User: Which surface does the binder cover on this target, a HicB-like antitoxin domain-containing protein from Lactobacillales?

Target: MRVSYPAMFFFIPNETIPYYIHFPDFNTSGTQGRDVNDALYMAEDWLGIQVADDIENGNESPSPSFINSLSLNNPKGLVDDPPKYNADKSFISMVSVELDDYLDSKSVIKKTLTIPSWANELGHKYQINFSKTLTDSIAKLAVNQKGFEDFN

Starting binder: SEKYKKLREEYRERYEEMVKGEIERGARKIEDIIEKAAEEAGSEEPLSFEELSEESQEKVIEVLEDTEYKAENQAEFYQKQLERIDKKEKKEQ

The predicted pose of the binder on its target:
């Protein structure tokens, strides 16, 4: 299951790790990266860890902001003024991560359930994993990604 | 385990670099506050904390607290990275 959030990538000149990465929908400073590719990697890793931690602790993840509502000049959710950044090298991007790579799939319990016979037969016909399908449906309730699905 | 040893080393190096960066940024903010206060006082020497105005003292304290908060966030992220590696390594045993 994939989750996506916008992130702000401030390039701060004369730093060893010049990309300061901020996720406006979370209440923390985020992470940093050495260049664009490294910053995107670090942002994905940070996001995956943070969202998986929220879910595994029984919490909901925040609702994602729309990227076009954000500006580097007025960064939502920063504690202090934004760092002095180079506008030509700074950007705002969507960050997407496969949450299955971060969630614990090995600490399992057995749960006995009853489903209609038609659902059982369709599940077998399509060769689905019933446990995975149930798990993903439950996880979707906590990740608050529905805002991206409702554009009608 | 060699795969996970390298990954732990990578995470540790990044953590150390990120915390150093936070401390250096905090130090520069404090230096700027002290330099501005010295200019306003007509002093060629850096002012001590006790010589700063109450307003400037409050700004220095705010920068120190913010720097500590940001460093603590980096430590929390690093600990979560290590926990994830420990879980993966334990499952492969």
């Amino acid at each position: 299951m994939r989750v996506s959030y916008p992130a702000m990538f401030f390039f701060i000149p004369n730093e060893t790790i010049p990309y300061y990465i901020h996720f406006p929908d979370f209440n923390t400073s985020g992470t940093q990266g050495r260049d664009v590719n490294d910053a995107l990697y670090m942002a994905e890793d940070w996001l995956g860890i943070q969202v998986a931690d929220d879910i595994e602790n029984g919490n909901e993840s925040p609702s994602p902001s729309f990227i076009n509502s954000l500006s580097l000049n007025n960064p939502k959710g920063l504690v202090d003024d934004p760092p002095k950044y180079n506008a030509d090298k700074s950007f705002i991007s969507m960050v997407s991560v496969e949450l299955d790579d971060y969630l614990d799939s090995k600490s399992v319990i057995k749960k006995t359930l009853t489903i209609p016979s038609w659902a059982n037969e369709l599940g077998h016909k399509y060769q689905i994993n019933f446990s995975k399908t149930l798990t993903d449906s439950i996880a979707k309730l906590a990740v608050n990604q529905k805002g991206f699905e409702d554009f009608n | 385990s060699e795969k996970y040893k390298k990954l732990r080393e990578e995470y540790r190096e990044r953590y150390e670099e990120m915390v150093k960066g936070e401390i250096e940024r905090g130090a520069r903010k404090i230096e700027d506050i002290i330099e501005k206060a010295a200019e306003e006082a007509g002093s060629e020497e850096p002012l001590s904390f006790e010589e700063l105005s109450e307003e400037s003292q409050e700004k220095v304290i705010e920068v120190l607290e913010d720097t500590e908060y940001k460093a603590e966030n980096q430590a929390e992220f690093y600990q979560k990275q290590l926990e994830r590696i420990d879980k993966k390594e334990k499952k492969e045993q």

Reply: It covers a target helix bearing Asp45, Trp46, Ile49 and Asp53, the strand around Gln32, and loops around Glu15, Ser29 and Asp80. The binder's second helix meets that target helix, while its first lies mainly over the strand and nearby loops. All structures and binding effects here are computed, and only experiments could confirm them.

User: What does E24K/Q81K do to the starting design?

Reply: Computed binding goes up, and this becomes the running best. In the binder's first helix, Glu24 sits near the like-charged target Glu15, whereas Lys24 only grazes that loop. In the second helix, Gln81 hydrogen-bonds to target Asp45, while Lys81 forms a salt bridge with it and rests against Ile49. Both substitutions plausibly suit an acidic surface, but their contributions cannot be separated.

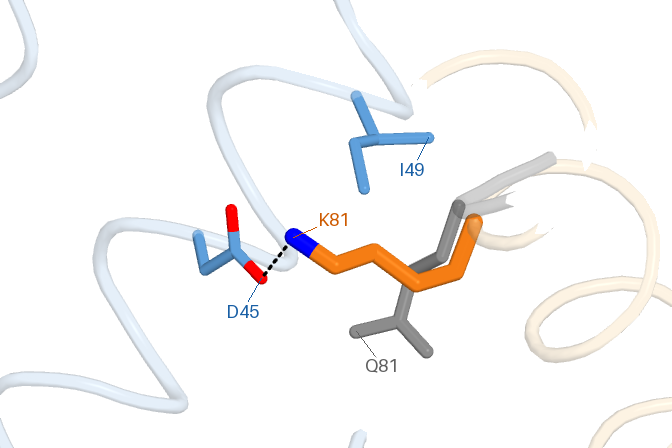
Q81K is shown with target Asp45 and Ile49, with the old side chain in gray, the new one in orange and target residues in blue. These views use one predicted model apiece and draw its polar contacts as dashes; the description keeps to bonds found in a majority of the models.

User: And adding E62K/N73D in the second helix?

Reply: The pair is predicted to strengthen binding and is carried forward. Binder Glu62 has no lasting contact, but Lys62 hydrogen-bonds to the backbone of target Val79. Binder Asp73 keeps the contact Asn73 makes with target Thr28 and adds hydrogen bonds to Ser29, at both side chain and backbone. A carboxylate is a good acceptor for such donors, though either substitution could account for the gain.

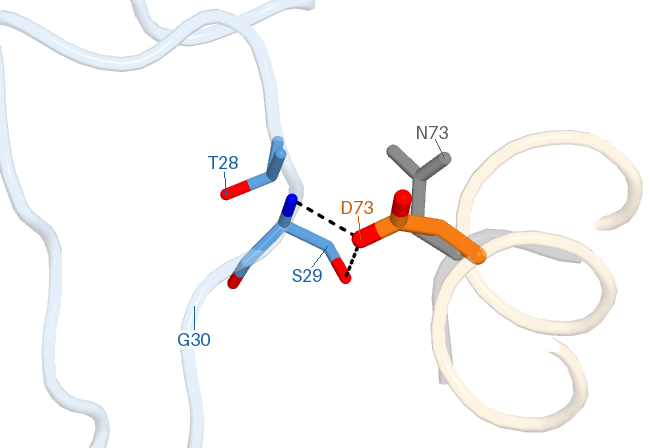
N73D is shown with target Thr28, Ser29 and Gly30.

User: How does R25K/K90R compare with that?

Reply: Computed binding stays about level, so neither is kept. Binder Arg25 forms a salt bridge with target Glu15, hydrogen-bonds to Gln32 and touches Pro83, while the shorter lysine only brushes the surface. Either residue at binder position 90 just skims target Lys106. The contacts do not explain why losing the Arg25 interactions costs so little.

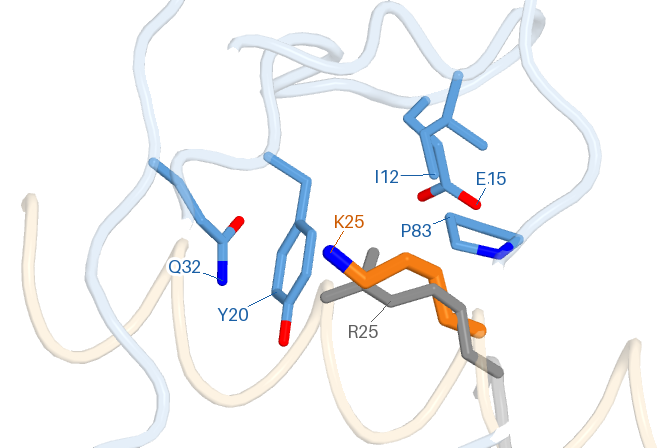
R25K is shown with target Ile12, Glu15, Tyr20, Gln32 and Pro83.

User: What about E22Q?

Reply: The predicted effect is neutral, and Glu22 stays. In the running best, this first-helix position has only glancing contact with target Tyr20 and Gln32, whether acid or amide. Its charge appears to matter little.

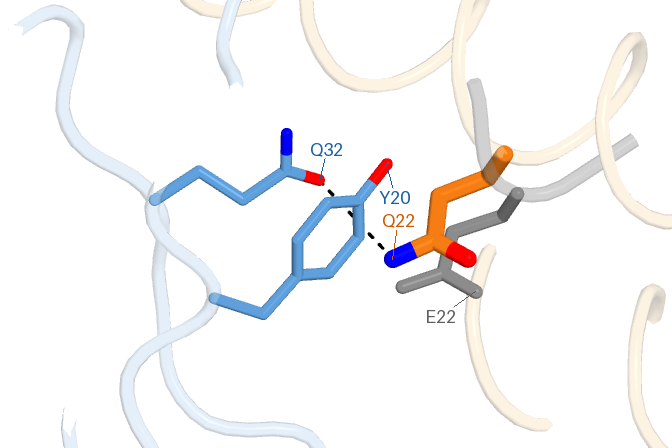
E22Q is shown with target Tyr20 and Gln32.

User: What happens with K29H/F77I?

Reply: This is predicted to destabilize the complex and is dropped. Binder Lys29 forms a salt bridge with target Asp80 and a hydrogen bond to the Asp81 backbone, whereas histidine merely leans on Asp80. In the second helix, Phe77 lies against target Trp46, Ile49 and Gln50, but isoleucine reaches only Trp46. Several binder contacts with target Val79 also vanish. Lost charge pairing, poorer hydrophobic coverage or both could be responsible.

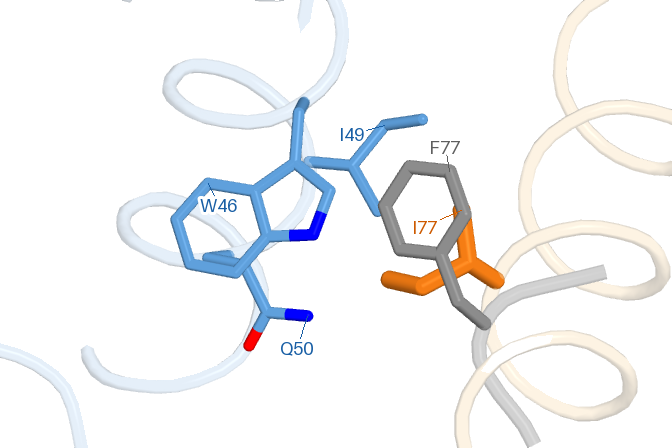
F77I is shown with target Trp46, Ile49 and Gln50.

User: How does R14I fare in the first helix?

Reply: Computed binding is essentially unchanged, so Arg14 remains. It pairs with target Asp38 and touches Met42, but also sits near the positive Arg34. Isoleucine hardly reaches the target, so the lost attraction and the relieved repulsion may cancel.

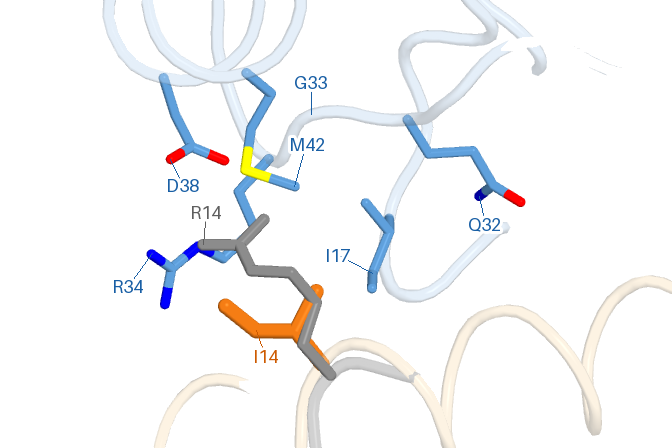
R14I is shown with target Ile17, Arg34, Asp38 and Met42.

User: And F77L on its own?

Reply: It is predicted to weaken binding, so Phe77 stays. Leucine still meets target Trp46 and Ile49 but no longer Gln50. Binder Arg84 also loses contact with target Ile49, and binder Lys70 with target Val79. A shorter, branched side chain probably fits this patch less well, so hydrophobicity alone seems insufficient.

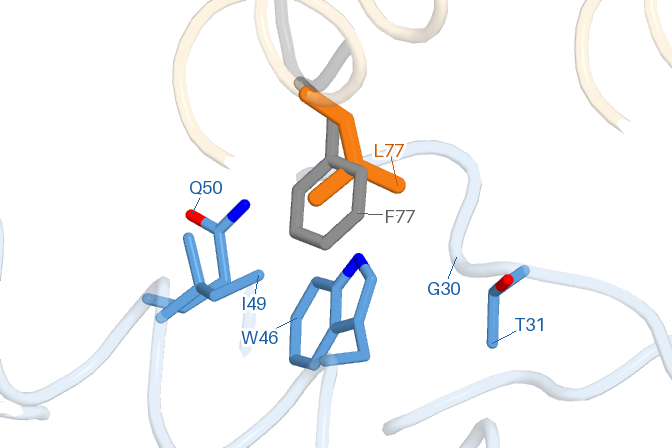
F77L is shown with target Trp46, Ile49 and Gln50.

User: What comes of E17Q/D66S?

Reply: The pair is expected neither to help nor to hurt, and is set aside. Binder Gln17 stays against target Ile17 but lacks the glutamate's salt bridge to Arg34. In the second helix, Ser66 replaces a like-charge encounter with target Asp80 by a hydrogen bond, although binder Lys62 and Lys70 let go of target Val79. Gains and losses may offset each other.

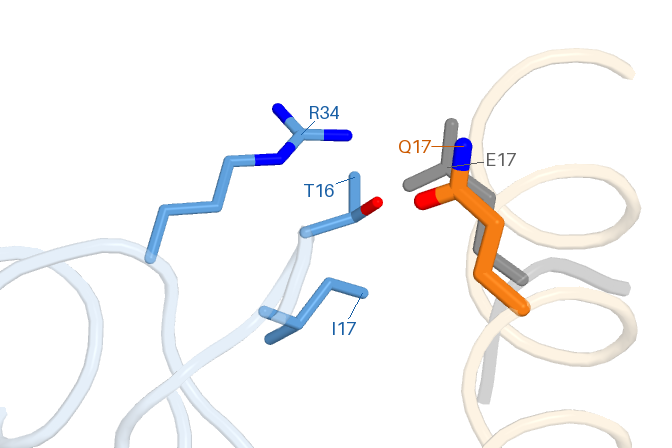
E17Q is shown with target Thr16, Ile17 and Arg34.

User: What does K87R do, late in the second helix?

Reply: It is predicted to stabilize the complex and joins the running best. Both lysine and arginine form a salt bridge with target Glu56. Elsewhere, binder Glu17 gains contact with target Thr16, while binder Arg25 and Gln74 lose hydrogen bonds. Arginine's broad guanidinium group may engage the carboxylate better, but the contacts alone do not account for the gain.

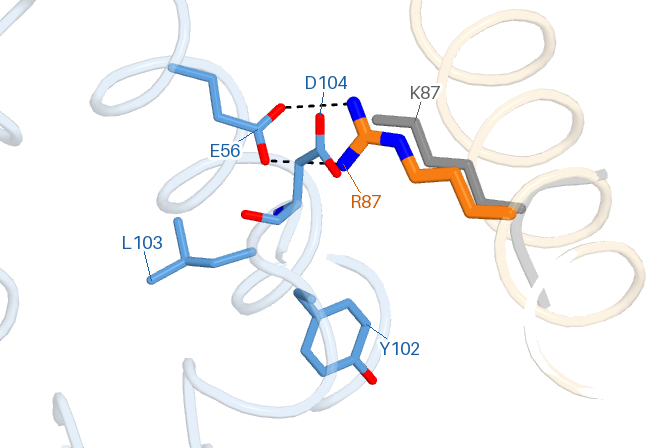
K87R is shown with target Glu56, Tyr102, Leu103 and Asp104.

User: And the charge reversal K91E?

Reply: Computed binding hardly moves, and Lys91 is retained. Either side chain at the binder's tail rests against target Lys106, and glutamate forms no salt bridge there. Binder Lys80 gains a hydrogen bond to target Gln50, while the backbone of binder Lys90 loses one to target Lys106. Charge seems unimportant at this exposed edge.

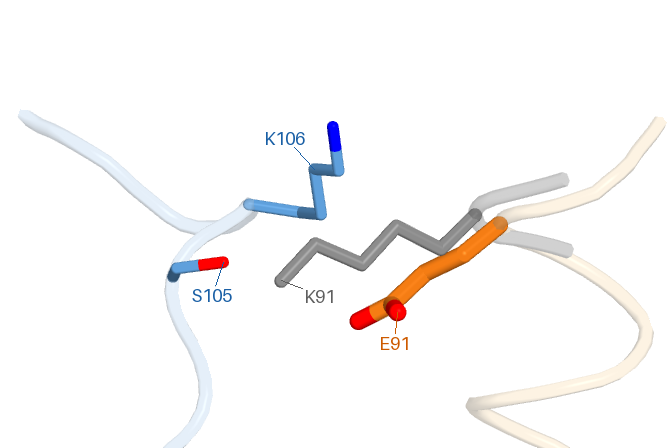
K91E is shown with target Ser105 and Lys106.

User: How does Y11D/K81H turn out?

Reply: It is expected to hurt, and neither substitution is kept. In the first helix, Tyr11 lightly touches target Met42, while aspartate makes no stable contact. Binder His81 still meets target Ile49, but offers Asp45 a hydrogen bond in place of lysine's salt bridge. Histidine is mostly uncharged, so weaker attraction is a plausible cause, though Asp11 may contribute.

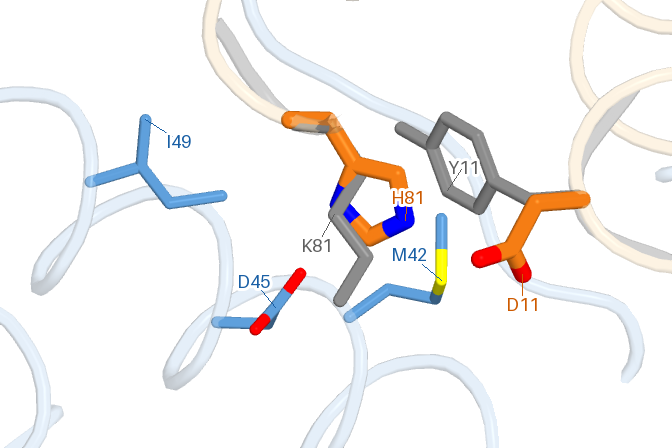
K81H and Y11D are shown with target Met42, Asp45 and Ile49.

User: What about M18F/Y78L?

Reply: The predicted effect is negligible, leaving the running best as it is. Binder Met18 touches target Gln32, and phenylalanine spreads farther, onto Tyr20, Ser29 and Thr31. Binder position 78 makes no lasting target contact with either residue. A wider footprint does not necessarily raise computed binding.

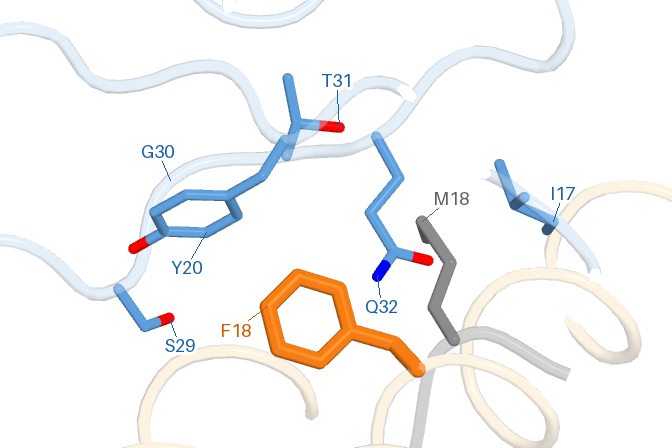
M18F is shown with target Tyr20, Ser29, Thr31 and Gln32.

User: Does K5E make a difference?

Reply: Computed binding holds steady, and it is not adopted. Binder Arg25 regains its hydrogen bond to target Gln32, but position 5, early in the first helix, is away from the target with either charge.

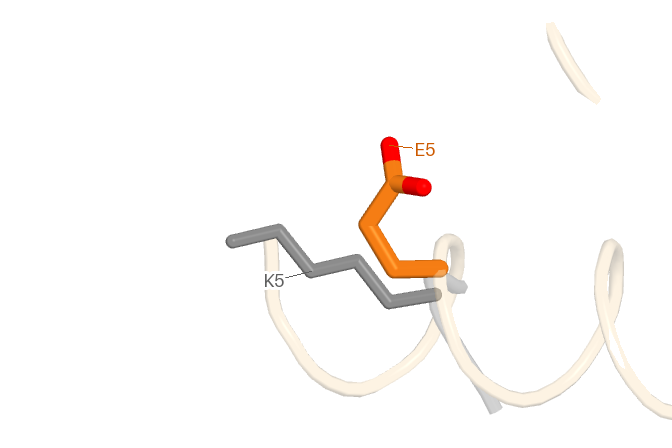
K5E is shown, with no target residue close enough to be drawn.

User: And the two together, K5E/K91E?

Reply: The predicted effect is again neutral, so both lysines stay. Binder Glu5 remains out of reach and Glu91 lies against target Lys106. Even this shift toward negative charge seems tolerated at the binder's ends.

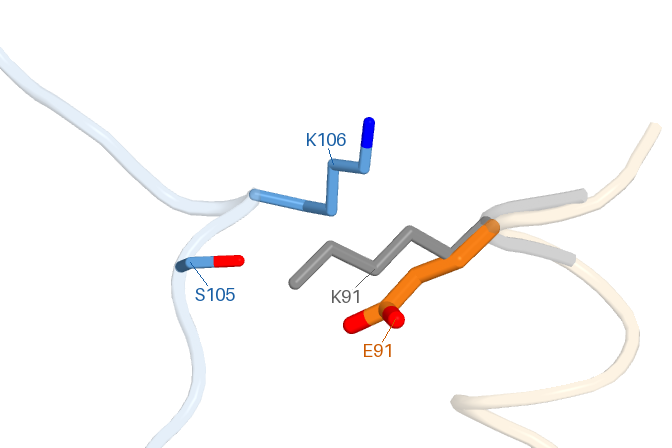
K91E is shown with target Ser105 and Lys106.

User: What does F77M do?

Reply: Computed binding is about the same, and Phe77 is kept. Methionine touches target Trp46 and Ile49, just as phenylalanine does in the running best. An aromatic ring therefore appears dispensable. Methionine's flexible, unbranched chain may fit where leucine does not, although both touch the same residues, so the contacts leave this unsettled.

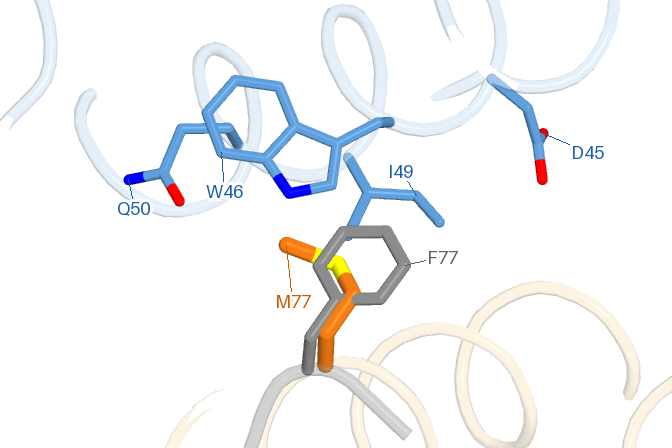
F77M is shown with target Asp45, Trp46, Ile49 and Gln50.

User: How about E17D/K29N?

Reply: It is predicted to leave binding much as it is, and is not carried forward. The shorter binder Asp17 keeps target Ile17 but loses the hydrogen bond to Thr16. Binder Asn29 gives up the salt bridge to target Asp80 and makes no lasting contact. That bridge thus seems nonessential, which points toward F77I as the likelier liability in K29H/F77I.

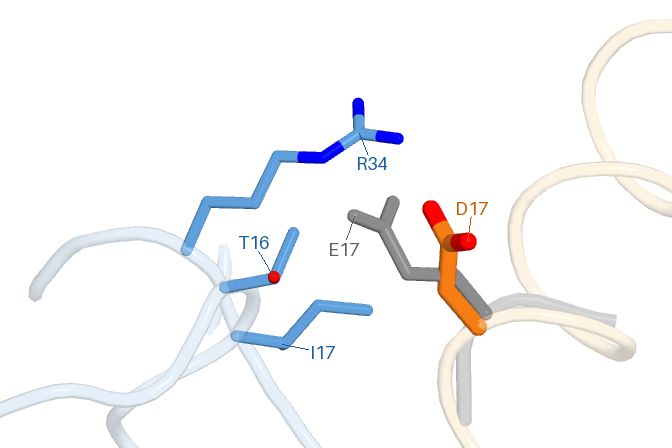
E17D is shown with target Thr16, Ile17 and Arg34.

User: Which design is best overall?

Reply: The one carrying E24K/E62K/N73D/Q81K/K87R. Its computed binding is far above that of the start, and its interface is modelled with confidence.

Final binder: SEKYKKLREEYRERYEEMVKGEIKRGARKIEDIIEKAAEEAGSEEPLSFEELSEESQEKVIKVLEDTEYKAEDQAEFYQKKLERIDRKEKKEQ

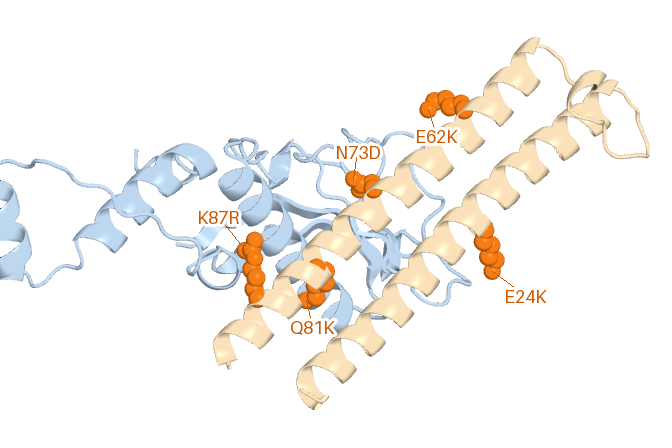
The final complex is shown with the target in pale blue, the binder in pale orange and the side chains that differ from the start as orange spheres.

User: What does this target want from a binder?

Reply: The predictions favor an interface carried mainly by the binder's second helix. Position 77 suits phenylalanine or methionine against target Trp46 and Ile49. Around it, long positive side chains meet the target's acids: Lys81 at Asp45, Arg87 at Glu56, and the untested Lys80 and Arg84 at Asp53 and Glu56.

They also favor binder Asp73 accepting hydrogen bonds from target Ser29, Lys62 donating one to the backbone of target Val79, and lysine over glutamate at binder position 24, near target Glu15. These, like Lys81, come from paired substitutions, so their individual worth is uncertain.

The predictions argue against leucine and probably isoleucine at binder position 77, and against combining Asp11 with His81. Binder positions 5, 14, 22 and 91 tolerate the substitutions tried, with no computed gain.